Minibinder mutations against a Xanthomonadaceae virion structural protein, worked through one at a time

The target is a virion structural protein from Xanthomonadaceae, possibly a single domain of it.

Target sequence: MSAAPFDVGLVITRLQAAGTDLRKIQGATDYAAVRSLQDFPAPCAYVLLGRDTATQTKTGTSLPGKQTPLQQALEVHFGVVVLARNYREQRGAQVSDVLRDLLGQVRNALLGWTPPVAGGRACQLVSGNLEDYDNATAMWIDVWQTQQIIKPEIRA

Starting minibinder, 66 residues: MSEDFKDPFEIYILFFKLLRYRPKAEEKDPEKYSKKYEDFLDAYDRGDAEKALEIYEEFKKAVESQ

Structure prediction before any mutation:
Amino acid sequence: MSAAPFDVGLVITRLQAAGTDLRKIQGATDYAAVRSLQDFPAPCAYVLLGRDTATQTKTGTSLPGKQTPLQQALEVHFGVVVLARNYREQRGAQVSDVLRDLLGQVRNALLGWTPPVAGGRACQLVSGNLEDYDNATAMWIDVWQTQQIIKPEIRA
Amino acid sequence: MSEDFKDPFEIYILFFKLLRYRPKAEEKDPEKYSKKYEDFLDAYDRGDAEKALEIYEEFKKAVESQ
């Protein structure tokens, strides 16, 4: 859809094609599917749509009662949550190494990759943060930035 | 400022964290925590970050307090 929010399914497909060590890569845009989740099939990743922000607007002629042909460039953020098992037995560094390797694989697939959307731009890493760490599971989120141009479908 | 989730990621992350505790909390008191989970989903749906965090902490406390 030319005006729909960014499709994180494109990111999922890209990560699946990259041949990472992730057992499962899913979207978190279907709230109902996530609600039924009882356990995480680590090592896994979930792709989350973040906010978008209009950065530029290209407008056509405005007429009363008519839809103006507009184009808006949106700065789009999406997140990749990586969950990895902690192997806490004497190998705290190994937990870090496993998570580090998984993050590297994800970042290698996405950094500089241009999603196939109107006005798409190379993905840039915005931030990375360890969100949760215990004896069983580490959870890390990488936040990414890309662009999408949206416009109305105006019919004659 | 009553709104604390300016980034939709924060709510999603809280939800993923809740799912770690949900099964064990429901094991301890199925009726109570089934209702609490519905309350969490309602807060989540309307973007009430403060309420969602409050409910998350109740789940966490139930599991970790022994």
């Amino acid at each position: 859809m030319s005006a729909a929010p960014f499709d994180v399914g494109l990111v999922i497909t890209r990560l699946q094609a990259a041949g990472t060590d992730l057992r499962k890569i899913q979207g978190a845009t279907d709230y109902a599917a996530v609600r039924s989740l009882q356990d995480f099939p680590a090592p896994c990743a979930y792709v989350l749509l973040g906010r978008d922000t209009a950065t530029q607007t290209k407008t056509g002629t405005s007429l009363p009662g008519k839809q103006t042909p507009l184009q808006q460039a949106l700065e789009v953020h999406f997140g990749v949550v990586v969950l990895a098992r902690n192997y806490r037995e004497q190998r705290g560094a190994q937990v870090s190494d496993v998570l580090r390797d998984l993050l590297g694989q994800v970042r290698n697939a996405l950094l500089g990759w241009t999603p196939p959307v109107a006005g798409g731009r190379a993905c840039q890493l915005v931030s990375g943060n360890l969100e949760d760490y215990d004896n069983a599971t580490a959870m890390w989120i990488d936040v990414w930035q890309t662009q999408q141009i949206i416009k109305p479908e105006i019919r004659a | 400022m009553s709104e604390d989730f300016k980034d939709p990621f924060e709510i999603y992350i809280l939800f993923f964290k809740l799912l770690r505790y949900r099964p064990k909390a429901e094991e301890k008191d199925p009726e109570k925590y089934s209702k609490k989970y519905e309350d969490f989903l309602d807060a989540y749906d309307r973007g009430d970050a403060e309420k969602a965090l409050e409910i998350y902490e109740e789940f966490k406390k139930a599991v970790e307090s022994q």

Everything said here about structure and binding is computed by models; none of it is an experimental finding.

The first mutant carries L41N, on the binder's helix 2. Predicted affinity class for L41N: unaltered. Leu41 lies against the target's Arg35, and Asn41 still does. Swapping a greasy side chain for a polar one costs nothing visible, so this contact probably contributes little. The starting design stays the current lead.

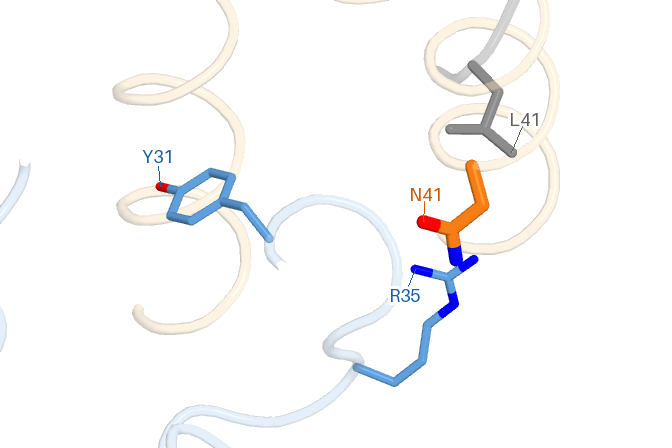
Close-up of L41N, with the old side chain in gray, the new one in orange and target residues Tyr31 and Arg35 in blue. Here and below, any dashes link polar atoms that lie close in one sampled model; only those that persist from model to model count as bonds in the text.

Next comes F9T, near the start of the binder's helix 1. F9T is predicted to be unfavorable for binding. Phe9 reaches a broad patch of the target: Leu48, Gly50, His77, Phe78, Gly79, Ile141 and Val143. Thr9 keeps only Val143, and the whole binder shifts in its modelled pose. The binder's Tyr12 picks up Gly50 and Val143, while Pro8 loses Gly50 and Arg51. Threonine is probably too small and too polar to fill the space the ring occupied. The mutation is dropped.

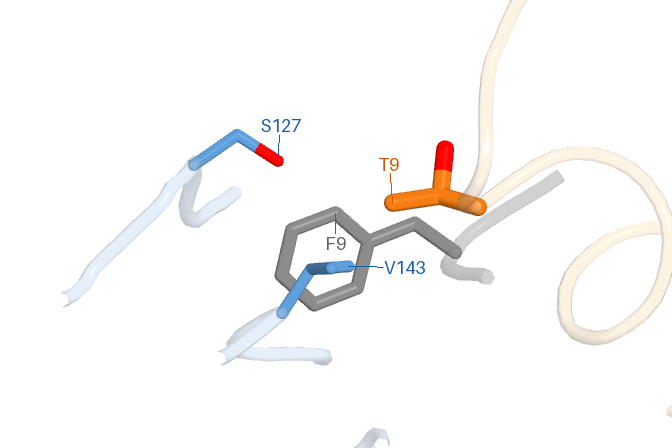
Close-up of F9T, the old binder laid onto the new pose, with target residues Ser127 and Val143.

The following mutant has F15R, in the middle of helix 1. F15R is expected to improve binding. In the lead, Phe15 rests on the target's Tyr31 and Val34. Arg15 stays against Tyr31, adds Ala32, and its side chain hydrogen-bonds to the backbone of Ala32 and Val34. Those polar contacts, which phenylalanine's side chain cannot make, are the likely reason for the gain. The binder's Phe9 loses Ile141 along the way, evidently at an affordable price. F15R is carried forward as the current lead.

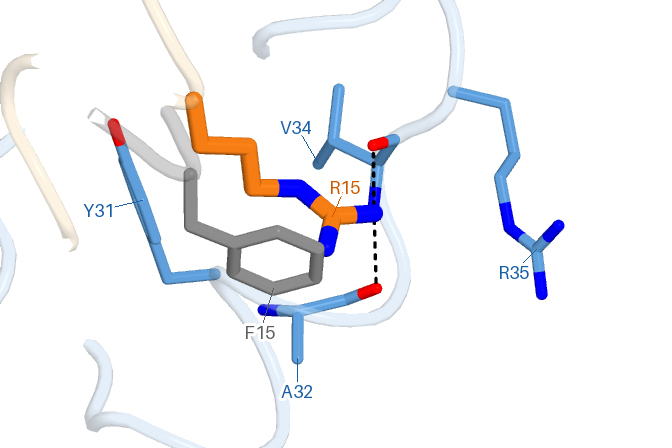
Close-up of F15R, with target residues Tyr31, Ala32, Val34 and Arg35.

Position 9 comes up again with F9M, now alongside Arg15. The target is predicted to associate with the F9M variant far less readily than with the current lead. Phe9 covers the target's Leu48, Gly50, Phe78, Gly79 and Val143; Met9 holds only Leu48 and Gly79. Arg15 also loses its hydrogen bond to the backbone of Val34. Methionine is hydrophobic, so greasiness alone does not seem to be enough here, and the flat aromatic ring looks like the better match. The lead keeps Phe9.

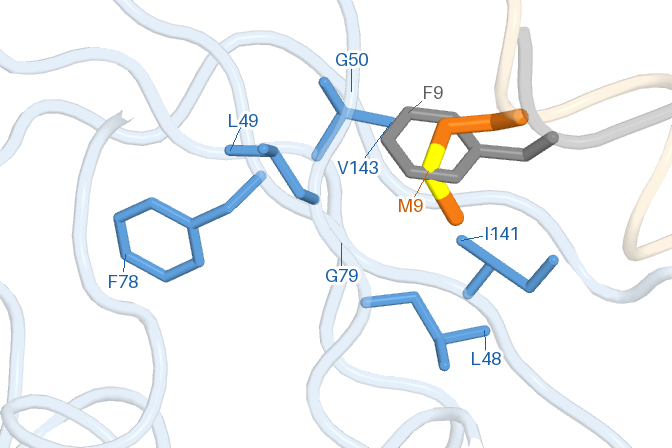
Close-up of F9M, with target residues Leu48, Leu49, Gly50, Phe78, Gly79, Ile141 and Val143.

The next mutation is F16Y, beside Arg15 on helix 1. F16Y is likely an improvement, by the model's reckoning. Phe16 sits among the target's Leu37, Phe40, Leu83, Asp132, Thr137 and Met139. Tyr16 keeps nearly all of that and gains a hydrogen bond to Thr137. The simplest reading is that the ring stays put while its new hydroxyl satisfies a polar neighbor. The current lead is now F15R/F16Y.

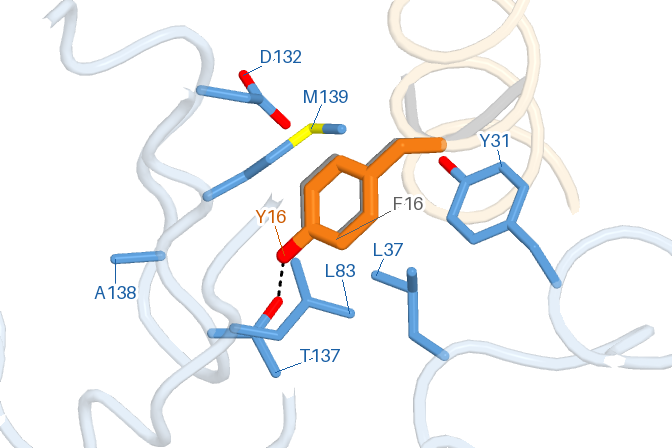
Close-up of F16Y, with target residues Tyr31, Leu37, Leu83, Asp132, Thr137, Ala138 and Met139.

L41F returns to helix 2. Predicted affinity class for L41F: unaltered. Leu41 only grazes the target's Arg35 in this lead, and Phe41 lies more fully against it. However, the binder's Arg15 now sits close to Arg35, and two like charges repel. That may offset the added contact, though Asn41 made no difference either, so the position simply looks tolerant. The lead does not change.

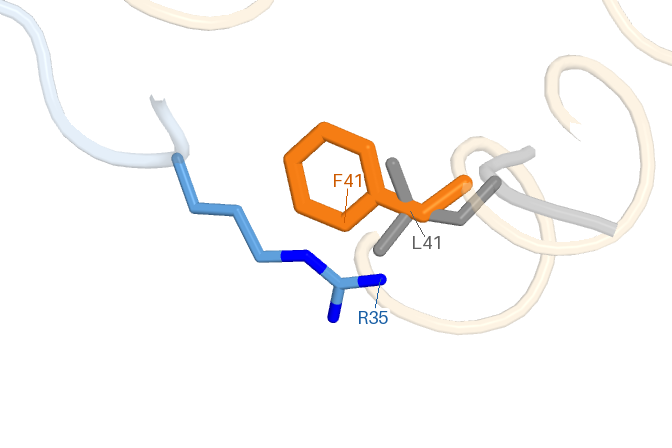
Close-up of L41F, with target residue Arg35.

K17R swaps one positive side chain for another on helix 1. K17R is predicted to be neutral for binding. Lys17 lies against the target's Asp132; Arg17 instead hydrogen-bonds to the backbone of Glu131. One contact is traded for another and the positive charge is kept, which fits a flat result. Lys17 stays.

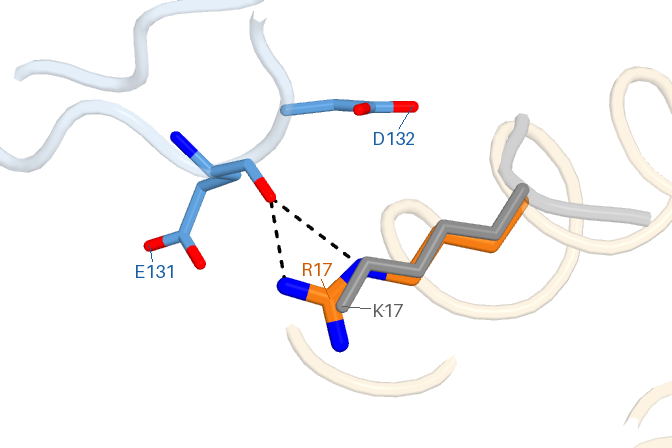
Close-up of K17R, with target residues Glu131 and Asp132.

K6Y changes the loop ahead of helix 1. K6Y is expected to leave binding as is. Residue 6 hydrogen-bonds to the target's Arg51 through the binder's own backbone, so the bond survives the change of side chain. Pro8 loses its contact with Arg51, with no visible penalty. The lead is kept.

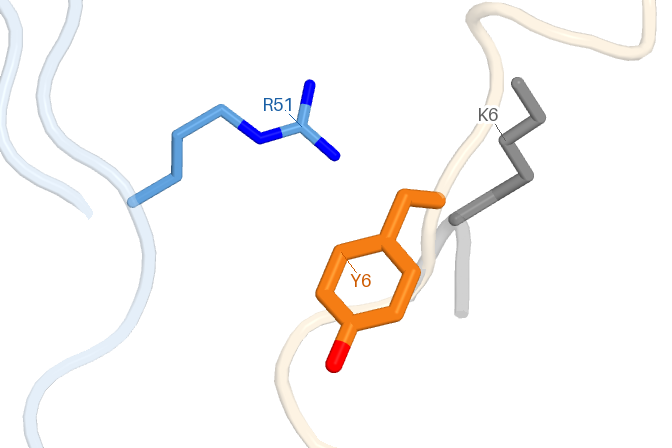
Close-up of K6Y, with target residue Arg51.

R22Y sits at the far end of the helix 1 contact surface. The target is predicted to associate with the R22Y variant as readily as with the current lead. The side chain of Arg22 hydrogen-bonds to the backbone of the target's Arg35, while Tyr22 makes no lasting contact. Arg20 also loses its touch on Asp132. That bond at the edge seems to be worth little by itself. Arg22 stays in the lead.

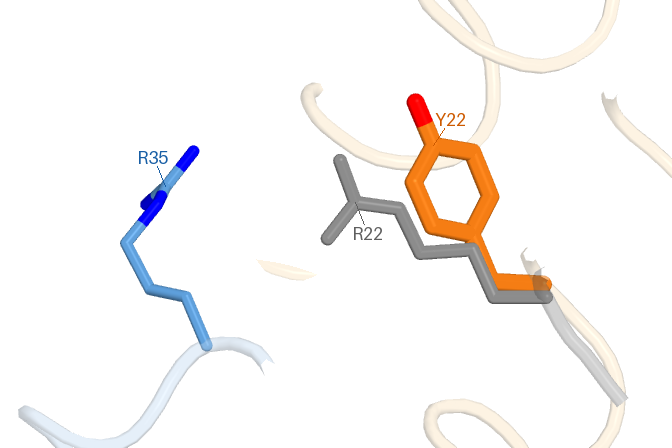
Close-up of R22Y, with target residue Arg35.

Y16M tests a flexible hydrophobic side chain where the lead has tyrosine. Y16M is likely a severe setback, according to the prediction. Met16 keeps the target's Phe40 and Met139 and gains Tyr31, but loses Leu37, Leu83, Asp132 and the hydrogen bond to Thr137. New contacts elsewhere, including a salt bridge from the binder's Lys17 to Glu131, do not rescue it. Methionine has neither the ring nor the hydroxyl, and both probably matter. Tyr16 stays.

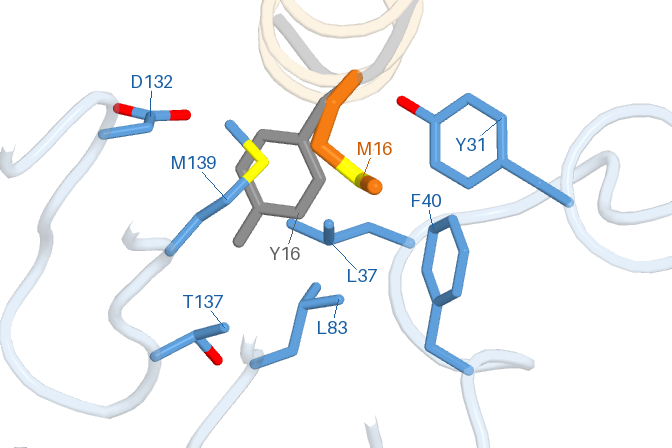
Close-up of Y16M, with target residues Tyr31, Leu37, Phe40, Leu83, Asp132, Thr137 and Met139.

R20N is one helical turn further along. Predicted affinity class for R20N: compromised. Arg20 forms a salt bridge with the target's Asp132 and also touches Asp134 and Leu37. Asn20 retains only Leu37. Asparagine is shorter and uncharged, so losing the charge pairing in this acidic spot is the probable cause. Tyr16 now hydrogen-bonds to the backbone of Thr137, which does not make up for it. The mutation is not kept.

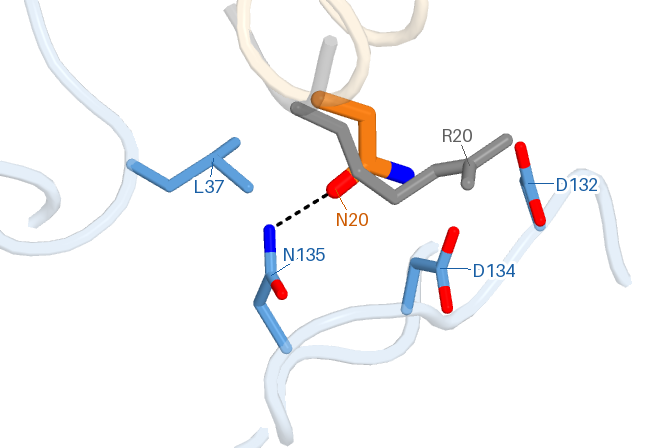
Close-up of R20N, with target residues Leu37, Asp132, Asp134 and Asn135.

R15E reverses the charge at position 15. R15E is predicted to be strongly unfavorable for binding. Arg15 rests on the target's Tyr31 and Ala32 and hydrogen-bonds to the backbone of Ala32 and Val34. Glu15 only skims Tyr31 and Ala32 and makes neither bond. The binder's Glu38 also loses its salt bridge with Arg35. The shorter, acidic side chain apparently cannot replace what arginine does here. Arg15 is retained.

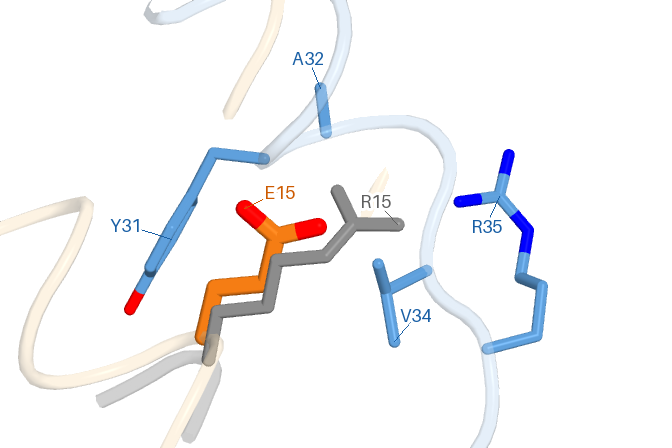
Close-up of R15E, with target residues Tyr31, Ala32, Val34 and Arg35.

R15F puts the original phenylalanine back, now next to Tyr16. R15F is expected to weaken binding. Phe15 still covers the target's Tyr31 and Ala32, but the backbone hydrogen bonds vanish. Arg20 also lets go of Leu37 and Asp132, and Glu38 loses its salt bridge with Arg35. Keeping the contact surface without the polar bonds seems insufficient, in line with the earlier gain from F15R. The lead holds.

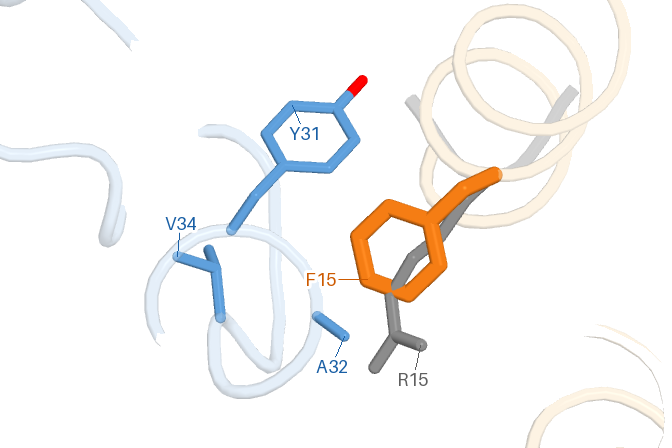
Close-up of R15F in the F15R/F16Y background, with target residues Tyr31, Ala32 and Val34.

Y16Q places a polar, non-aromatic side chain at position 16. The target is predicted to associate with the Y16Q variant far less readily than with the current lead. The model cannot settle on a reliable arrangement for this complex, so there are no contacts to compare. Glutamine can hydrogen-bond but brings no ring, which suggests that polarity alone does not suit this largely hydrophobic pocket. Tyr16 stays again.

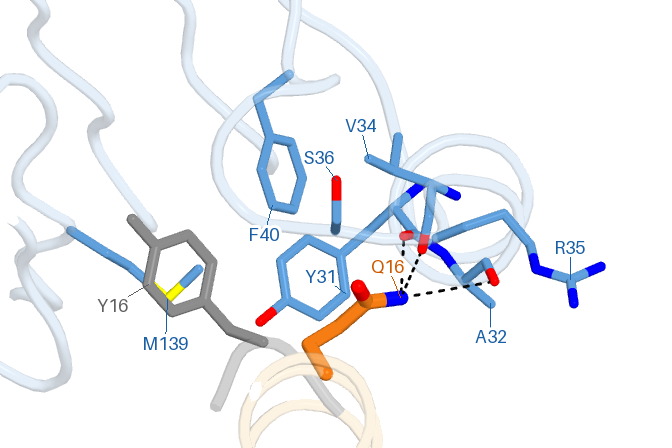
Close-up of Y16Q, with target residues Tyr31, Ala32, Val34, Arg35, Ser36, Phe40 and Met139.

Y12F removes a single hydroxyl on helix 1. Y12F is likely a setback, in the model's view. Phe12 keeps the target's Tyr31 and Leu48, adds Ala28, and the binder's backbone still hydrogen-bonds to Tyr31. Elsewhere, Pro8 loses Arg51 and Glu38 loses its salt bridge with Arg35. The local contacts do not explain the drop. Tyr12 remains.

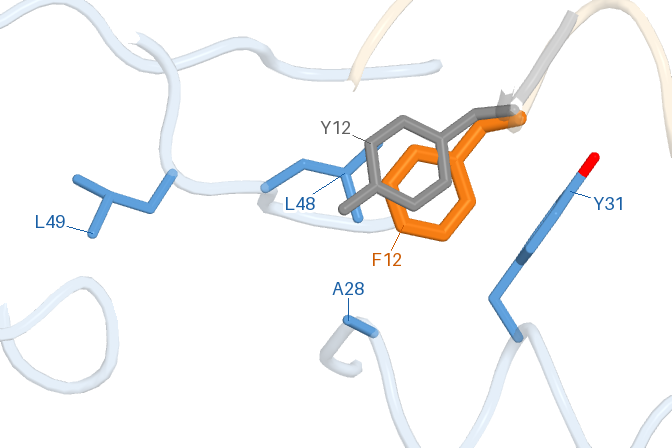
Close-up of Y12F, with target residues Ala28, Tyr31, Leu48 and Leu49.

I13K introduces a positive charge on helix 1. Predicted affinity class for I13K: unaltered. Ile13 lies against the target's Glu131 and Ile141; Lys13 keeps both and adds a salt bridge with Glu131. Meanwhile, the binder's Glu38 loses its salt bridge with Arg35, so the two changes may cancel. Ile13 stays in the lead.

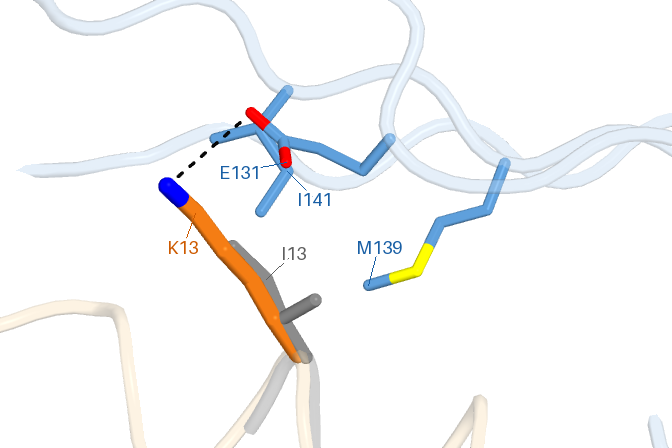
Close-up of I13K, with target residues Glu131, Met139 and Ile141.

L19M exchanges one hydrophobic side chain for another, more flexible one. L19M is predicted to be favorable for binding. Met19 touches the same target residues as Leu19: Arg35, Ser36, Leu37 and Phe40. Nearby, the binder's Arg22 gains a hydrogen bond to Ser36 and Tyr44 reaches Ala32, while Pro8 loses Arg51. The direct contacts do not account for the gain; a looser side chain may settle better, but that is a guess. The current lead becomes F15R/F16Y/L19M.

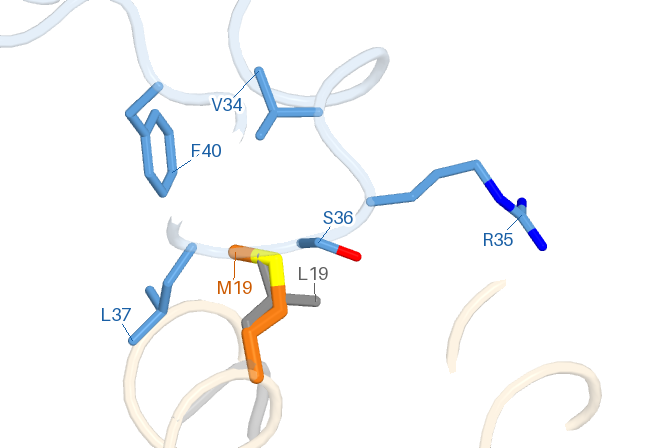
Close-up of L19M, with target residues Val34, Arg35, Ser36, Leu37 and Phe40.

R15F is tried once more, this time beside Met19. R15F is expected to weaken binding greatly. Phe15 spreads over the target's Thr29, Tyr31, Val34 and Phe40, yet loses both backbone hydrogen bonds. Tyr12 loses its backbone bond and its contact with Tyr31, and Tyr16 moves off Leu37 toward Tyr46 and Val81. More hydrophobic contact again fails to replace arginine's polar bonds, and the disturbed neighbors may add to the loss. Arg15 is kept.

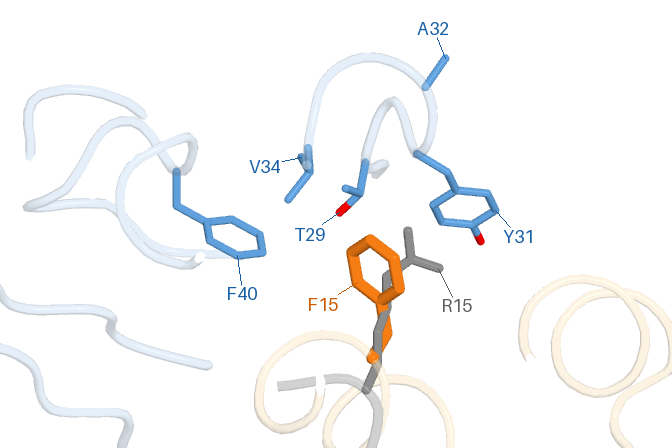
Close-up of R15F in the F15R/F16Y/L19M background, with target residues Thr29, Tyr31, Ala32, Val34 and Phe40.

That ends the series, and the best design is F15R/F16Y/L19M, predicted to bind far better than the starting minibinder, with a confidently modelled interface.

Final sequence: MSEDFKDPFEIYILRYKLMRYRPKAEEKDPEKYSKKYEDFLDAYDRGDAEKALEIYEEFKKAVESQ

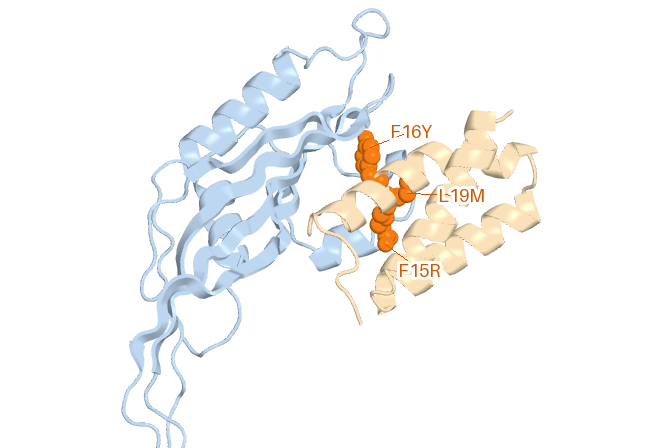
The whole final complex, with the target in pale blue, the binder in pale orange and the side chains that differ from the start as orange spheres.

So what does this target want from a binder? The predictions favor a helix 1 that does most of the work. Position 9 wants phenylalanine over Leu48, Gly50, Phe78, Gly79 and Val143; avoid threonine and methionine. Position 16 wants tyrosine: phenylalanine is second best, and methionine and glutamine are much worse. Its hydrogen bond to Thr137 is less certain, since the final model shows only contact there.

Position 15 favors arginine, whose side chain reaches the backbone of Ala32 and Val34; avoid phenylalanine and especially glutamate. Position 20 needs a long positive side chain facing Asp132 and Asp134, not asparagine. Tyrosine beats phenylalanine at position 12 and methionine beats leucine at 19, both for reasons the contacts leave open.

Positions 6, 13, 17, 22 and 41 tolerate the changes tried, so they are the freer places to adjust other properties. An added salt bridge or a larger ring there is not predicted to help by itself.